Residue replacements in a nanobody against the nitrite reductase small subunit

Our target is the small subunit of a bacterial nitrite reductase (NADH), and our binder is a nanobody of 124 residues.

Target sequence: MSWITVCKLDDIVPNTGVCALVGGRQVAVFRLDDDSVYAMSNHDPYSRANVLSRGIVGDLKGELVVASPVYKQHFSLVSGQCLEDPQVRVAVYPARVDGDVVMVEA

Starting nanobody: EVQLVESGGGVVQPGGSLRLSCAASGFDLYLYEMYWYRQAAGIERELIASISYRGRTEYADSVKGRFTISRDNSENTMYLQMNSLRAEDTGLYYCVKENVVLNPDPDDDDNDHWGQGTLVTVSS

Predicted starting complex, target first:
Amino acid sequence: MSWITVCKLDDIVPNTGVCALVGGRQVAVFRLDDDSVYAMSNHDPYSRANVLSRGIVGDLKGELVVASPVYKQHFSLVSGQCLEDPQVRVAVYPARVDGDVVMVEA
Amino acid sequence: EVQLVESGGGVVQPGGSLRLSCAASGFDLYLYEMYWYRQAAGIERELIASISYRGRTEYADSVKGRFTISRDNSENTMYLQMNSLRAEDTGLYYCVKENVVLNPDPDDDDNDHWGQGTLVTVSS
């Protein structure tokens, strides 16, 4: 696993995500209003599609989440755990902003 | 379109020096991890040097202390300074860009981008 430059921070609209294909993996990368960034697998286990980067970012009961665009399950941006079904989680990856670029350890 | 054009190869005697260049176009070189690979006849390609976004460099043991990777961001060009050359350094030297595809289509892949190579021959 290594740190990889995904894009410039300004390539991600605040409160949205993009998908990066790197090393054969699709990684969803989200930018919040405070310019913090989060990364997870783009694969939604319920729809079995690579769609999580298109989900809606929000706060649900104090947890930062993304809601799947298909079936609306909520995944924690921090842990990847599905809030509706705690036995389900998606992989998360370390992410940070370094200067003006977004980096992910994947 | 991403393009990588290597130059600076040639014939040199053992103990000599060469400086290879990789001119990049279609992207900002400093945003990506960049590599030099070499390939001797009949052998698999060998990663010999890398430079990261932060400028951190790493080297294969076979070249450490003799080769230096660097870049000039204003010229969008990466370099490999090769000193104390040996016969075993003979080979085709490639400039390689790490690839990340943003918002990929289903048929996209993330294969790294490779130049065509520049030949280095170290002979007595």

Numbering runs sequentially along each chain, without an antibody scheme. Every structure and outcome here is a computed prediction that no measurement has verified.

The site consists mostly of strands, around target residues Ile4 to Lys8 and Val18 to Gln26, with a turn near Asp98. The binder's CDR3 pairs its backbone with target Cys19 and Leu21, CDR1 reaches target Thr5, and CDR2 meets target Asp98. Each design is compared with the best so far, the parent sequence.

Does V100W+N103W cost us anything in binding? Result: Yes, predicted binding falls. In the parent's CDR3, Val100 rests against target Val22, while Asn103 touches target Val18 and hydrogen-bonds to the Cys19 backbone. With both tryptophans, the binder cannot be placed reliably. Their bulk may disturb the pairing, but neither can be blamed alone.

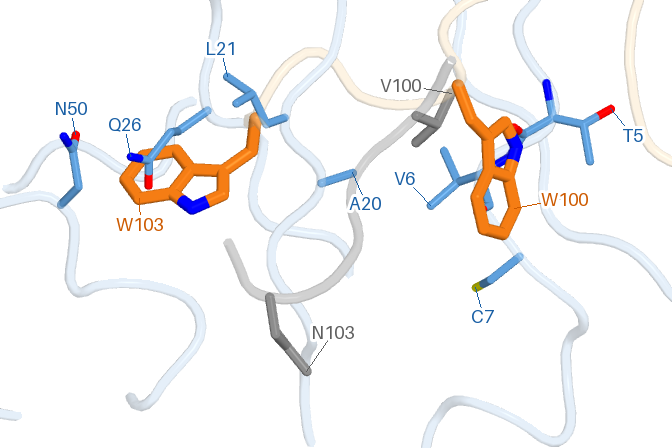
V100W+N103W laid onto the parent's pose, with old side chains gray, new ones orange, and target residues, including Val6, Ala20 and Leu21, blue. These views use one predicted model apiece and draw its polar contacts as dashes; the text follows the consensus of the predictions, so the two can differ.

Does L31F+Y53R undermine what the parent sequence already does well? Result: Yes, it is predicted to. Leu31 in CDR1 makes a backbone hydrogen bond to target Thr5, and Tyr53 in CDR2 lies against target Asp98 and Met103. The variant's position is uncertain, so contacts cannot tell us which replacement hurts.

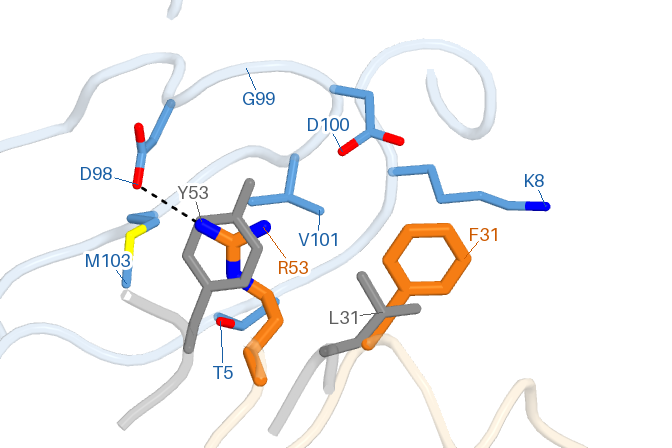
L31F+Y53R beside target Thr5, Lys8, Asp98 and Met103.

Can you tell me whether V100L+D109N damages the interface? Result: Yes, modelled binding suffers. Both sit in CDR3, where Val100 meets target Val22 and Asp109 only grazes Leu21. One replacement lengthens a side chain and the other removes a charge; no dependable complex emerges, and either could be responsible.

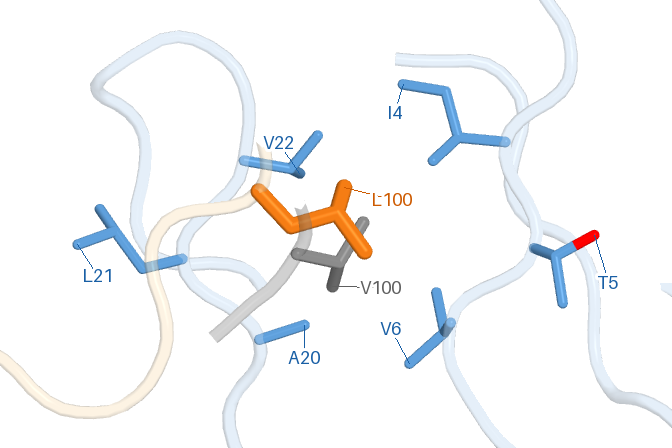
V100L laid onto the parent's pose, near target Val6, Ala20 and Val22.

Suppose N103M were present. Would this be a poorer binder? Result: Yes, a poorer one is predicted. The binder loses its well-defined position, although methionine retains the backbone atoms that bond to target Cys19. This suggests that the short polar side chain of Asn103 itself matters.

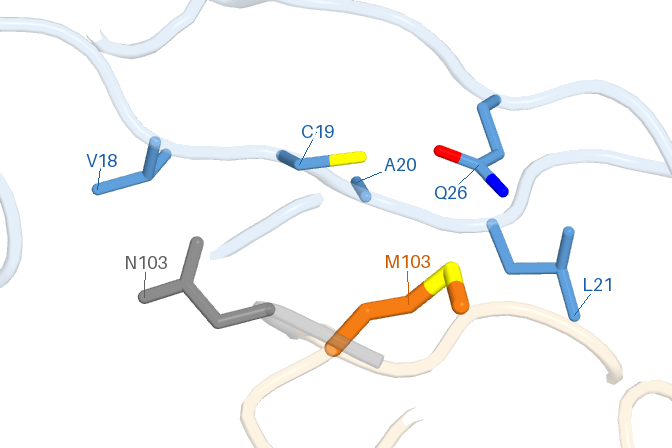
N103M beside target Val18, Cys19 and Leu21.

Does N103S cost us any binding? Result: Yes, computed binding drops. Serine is small and polar, yet the binder again docks unconvincingly. Its hydroxyl may lack the reach of the asparagine amide toward the backbone of target Cys19.

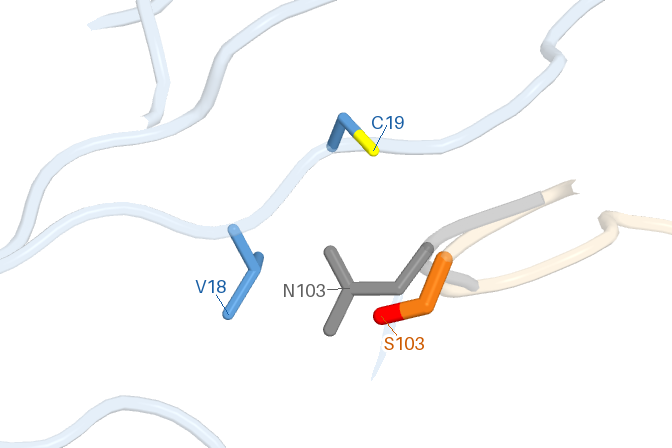
N103S beside target Val18 and Cys19.

Does V101G undermine the parent sequence's hold on the target? Result: Yes, the modelled hold weakens. Binder Val101, in CDR3, pairs backbone to backbone with target Leu21. Glycine could make that bond, but yields no trustworthy arrangement, perhaps because it loosens a segment that valine keeps extended.

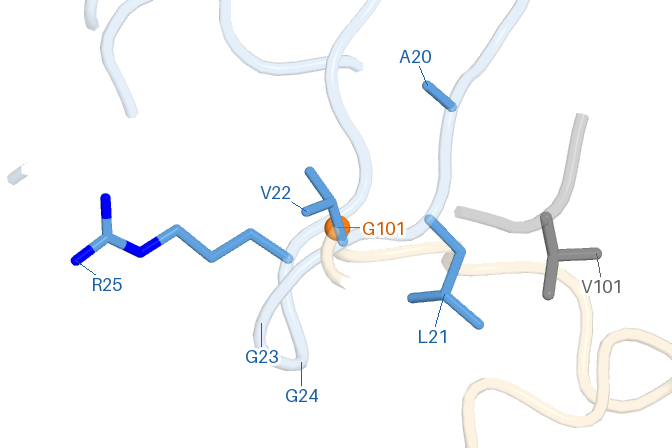
V101G laid onto the parent's pose, near target Leu21, Val22 and Gly23.

Can you say whether P104G damages the interface? Result: Yes, binding is expected to suffer. Pro104 in CDR3 sets its ring against target Cys19 and Leu21, and with glycine the binder's placement becomes doubtful. The replacement plausibly sacrifices both packing surface and loop stiffness.

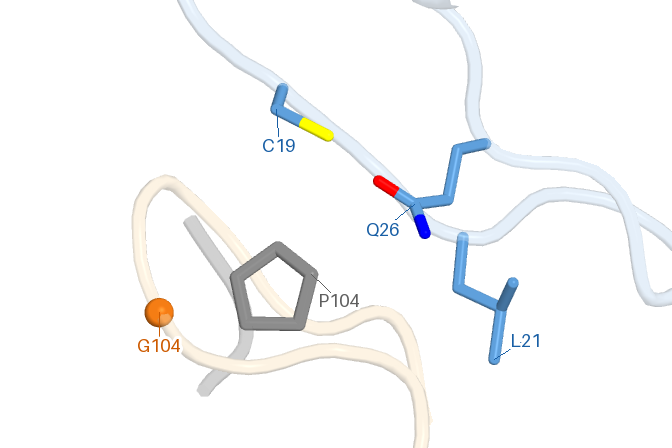
P104G beside target Cys19, Leu21 and Gln26.

Suppose we make V101M. Would the binder be poorer? Result: Yes, poorer by prediction. The pairing with target Leu21 gives way to an uncertain complex. Since glycine and methionine both fall short, valine's branching next to the backbone, which favors a strand shape, may be what counts.

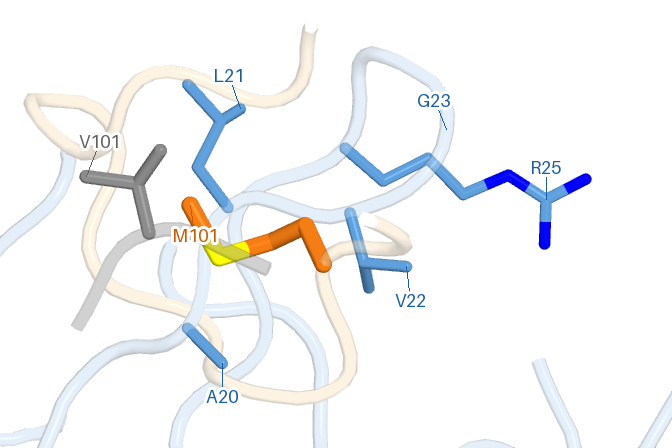
V101M laid onto the parent's pose, near target Leu21, Val22 and Arg25.

Does E98Q cost us anything? Result: No, it gains predicted binding and joins the parent sequence. Glu98, at the start of CDR3, presses on target Ile4, whereas glutamine only brushes it. Elsewhere, binder Leu31 gains target Lys8, Leu102 trades target Val18 for Ala20, Tyr53 leaves target Met103, and Arg54 no longer sits near the like-charged target Arg96. Removing the negative charge may let the whole binder settle differently.

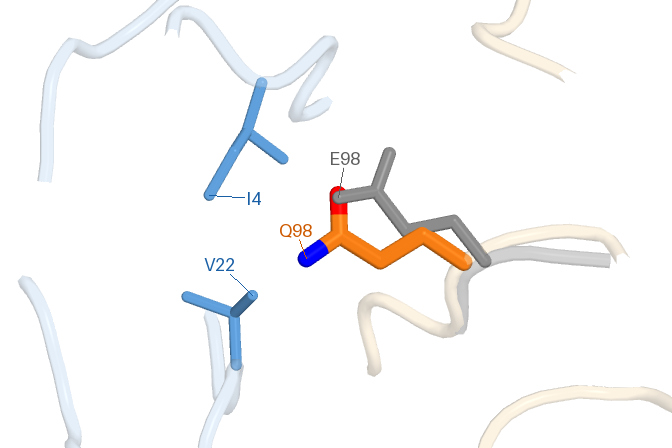
E98Q beside target Ile4 and Val22.

Does D110P undermine what the parent sequence does well? Result: No, it keeps pace in the prediction, and the parent stays unchanged. Asp110 in CDR3 leans on target Leu21 and hydrogen-bonds to the backbone of Gly23 and Gly24. Proline keeps only the Leu21 contact, so either those bonds are dispensable or its rigidity compensates.

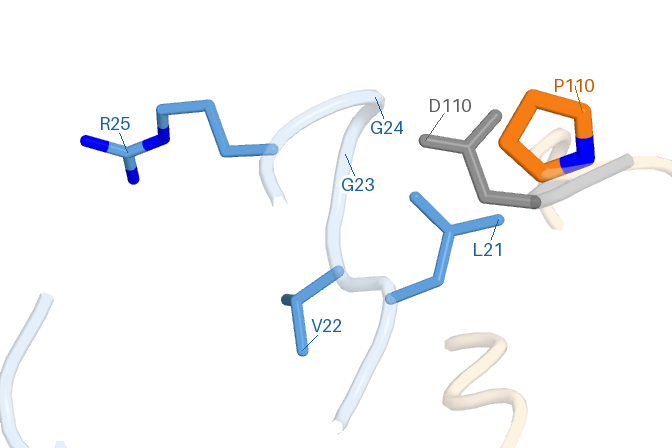
D110P beside target Leu21, Gly23 and Gly24.

Can you tell me whether L102R+D110L damages the interface? Result: Yes, predicted binding suffers greatly. In CDR3, Leu102 nestles against target Cys7 and Ala20, while Asp110 holds the target's glycine turn. The variant has no reliable placement. Arginine probably suits that nonpolar patch badly, though this pair cannot isolate its effect.

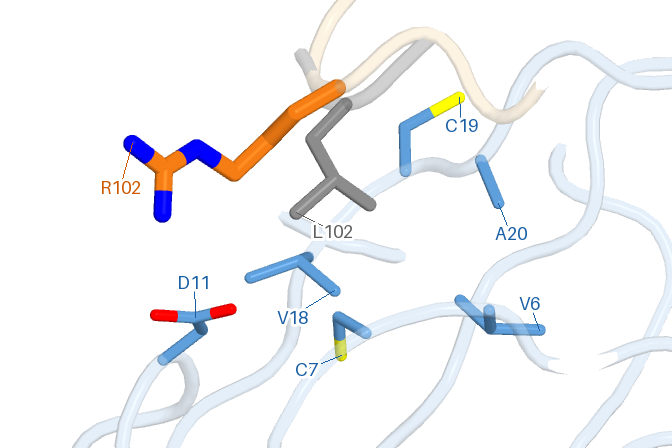
L102R laid onto the parent's pose, near target Cys7, Asp11, Val18 and Ala20.

Suppose N103V were present. Would this be a poorer binder? Result: Yes, a far poorer one, as modelled. The bonds to target Cys19 and the contact with Val18 give way to an unresolved complex. Like methionine and serine, valine lacks the amide, which supports the inference that Asn103 uses it to grip the target's backbone.

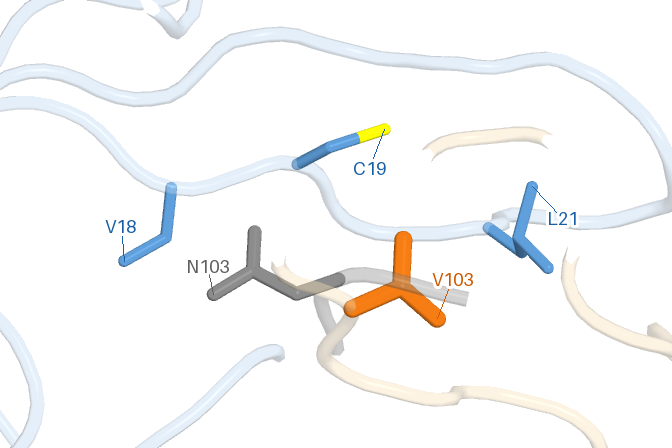
N103V beside target Val18, Cys19 and Leu21.

Does D110L alone cost us binding? Result: Yes, predicted binding declines. Leucine still touches target Leu21 but drops the bonds to Gly23 and Gly24. Binder Leu31 also loses target Lys8, Arg54 returns toward target Arg96, and Tyr53 regains target Met103. Proline gives up the same bonds without penalty, so the difference may lie in loop shape and how the binder sits.

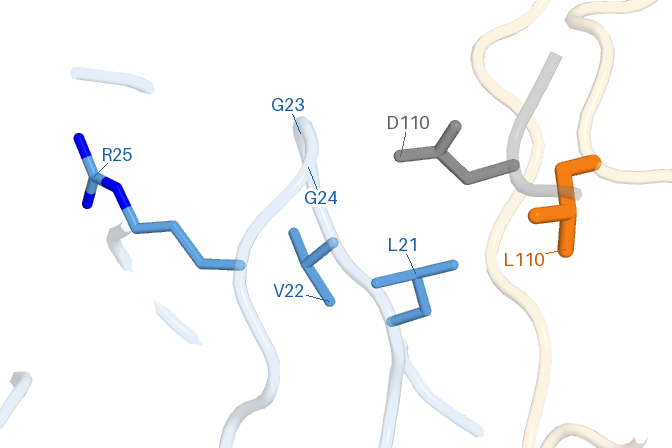
D110L beside target Leu21, Gly23 and Gly24.

Does L31I undermine the parent sequence? Result: No, it is predicted to build on it, and is carried forward. Isoleucine keeps leucine's backbone bond to target Thr5 and its contacts with target Lys8 and Val101, and adds packing against Thr5. Its CDR1 neighbors engage too: Asp28 meets target Lys8, Tyr30 hydrogen-bonds to target Asp100, and Tyr32 to the backbone of target Val6. Branching nearer the backbone may seat this loop better, although binder Leu102 and Asn103 lose touch with target Ala20 and Val18, respectively.

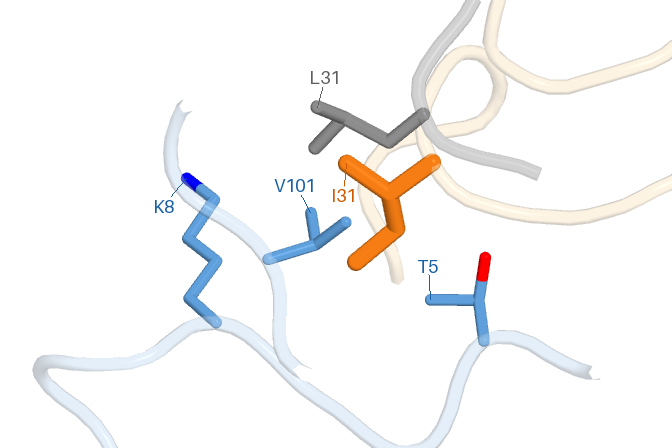
L31I beside target Thr5, Lys8 and Val101.

Can you say whether V100Y damages the interface? Result: Yes, computed binding suffers severely. Binder Val100 fits against target Val6 and Val22, whereas tyrosine reaches toward Cys7 and Lys8. Its CDR3 neighbors gain contacts with target Asp11, Ala20 and Leu21, but binder Asp28 loses its salt bridge to Lys8, and Ile31 its bond to Thr5. The ring seems too large for valine's spot and may displace CDR1.

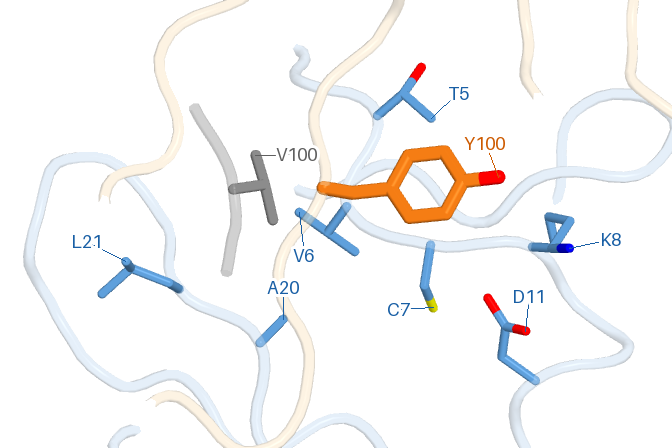
V100Y beside target Val6, Cys7 and Lys8.

Suppose we make Y53K. Would the binder be poorer? Result: Yes, it is expected to be. Binder Tyr53 now lies against target Asp98 and Val101 and hydrogen-bonds to Asp100 and the backbone of that turn. Lysine forms a salt bridge with Asp98 and touches target Val101 and Met103, but loses those hydrogen bonds, while binder Asp110 lets go of target Leu21 and Gly24. A matching charge apparently cannot replace tyrosine's fit.

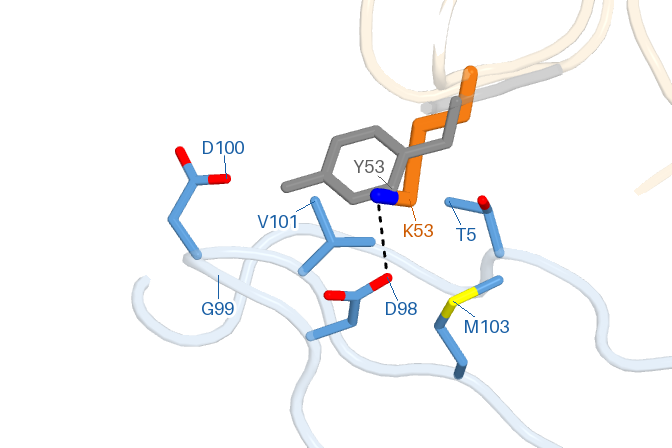
Y53K beside target Asp98, Asp100, Val101 and Met103.

Does R54G cost us anything? Result: No, predicted binding holds, and the parent stays as it is. Arg54 in CDR2 forms a salt bridge with target Asp98, while glycine makes no lasting contact. The bridge seems to add little, as is common where water competes for the charges.

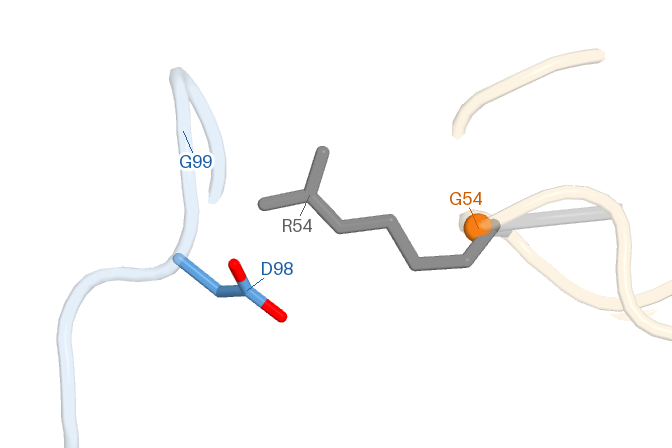
R54G beside target Asp98 and Gly99.

Does R56I+N99G undermine what the parent sequence does well? Result: No, modelled binding improves, and both replacements are kept. Binder position 56, in CDR2, has no persistent target contact before or after, and position 99, in CDR3, only skims target Leu21 either way. The contacts do not explain the gain, and neither replacement can take sole credit.

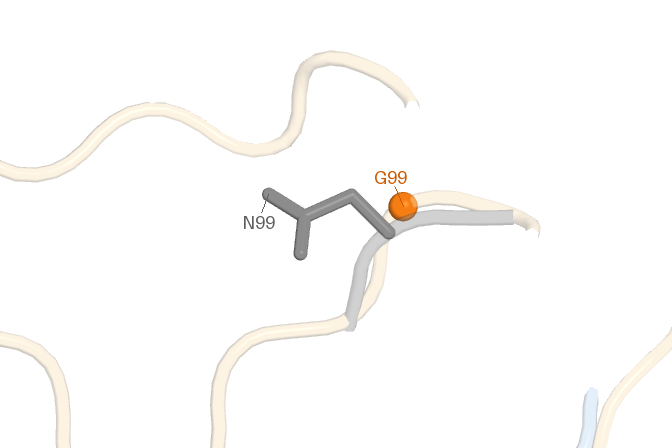
N99G, with no target residue close enough to be drawn.

Can you tell me whether Y32N damages the interface? Result: Yes, predicted binding suffers. Tyr32 in CDR1 covers target Thr5 and bonds to the Val6 backbone; asparagine, probably too short, maintains neither contact. Binder Ile31 also loses its packing against Thr5, and a new contact between binder Leu102 and target Asp11 does not compensate.

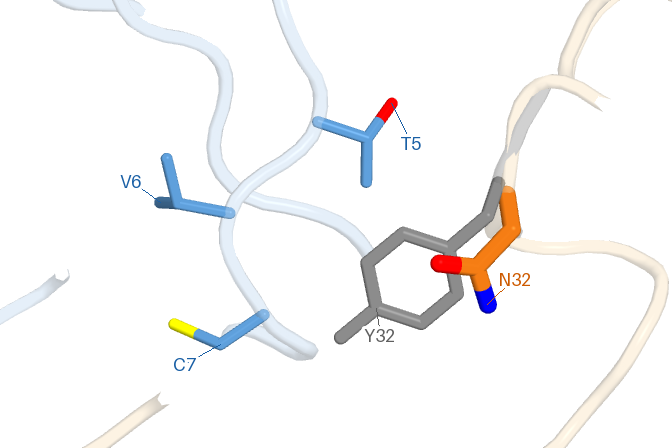
Y32N beside target Thr5, Val6 and Cys7.

The best design overall carries L31I+R56I+E98Q+N99G. It is predicted to bind far better than the start, and its interface is modelled with confidence.

Final nanobody: EVQLVESGGGVVQPGGSLRLSCAASGFDLYIYEMYWYRQAAGIERELIASISYRGITEYADSVKGRFTISRDNSENTMYLQMNSLRAEDTGLYYCVKQGVVLNPDPDDDDNDHWGQGTLVTVSS

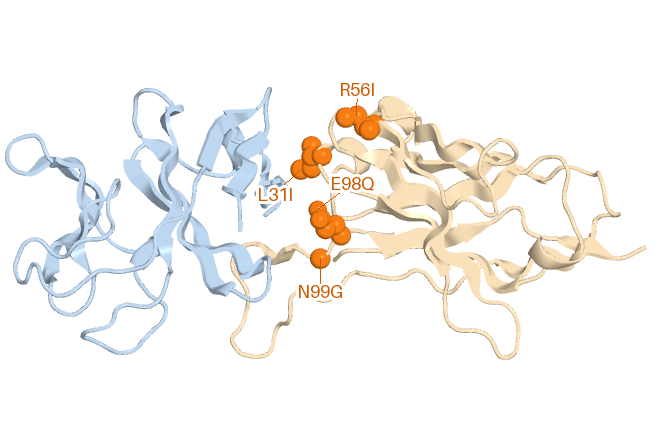
The whole final complex, with the target pale blue, the binder pale orange, and side chains that differ from the start as orange spheres.

What, then, does this target want? The predictions favor a CDR3 that pairs with the target's backbone at Cys19 and Leu21. On the binder, that means a compact Val100, a strand-forming Val101, the amide of Asn103 and the ring of Pro104, probably with a nonpolar Leu102 against target Cys7 and Val18. They also favor neutral glutamine over glutamate at binder position 98, aspartate or proline over leucine at 110, and Ile56 together with Gly99, for reasons unknown.

In the other loops, the predictions favor a branched Ile31 and an aromatic Tyr32 along target Thr5 to Lys8, and Tyr53 against the target's acidic turn, while the salt bridge from binder Arg54 appears optional. They advise against a bulky ring at binder position 100, glycine or methionine at 101, glycine at 104, replacing Asn103, and trading the tyrosines at 32 and 53 for a short polar side chain and a charged one, respectively.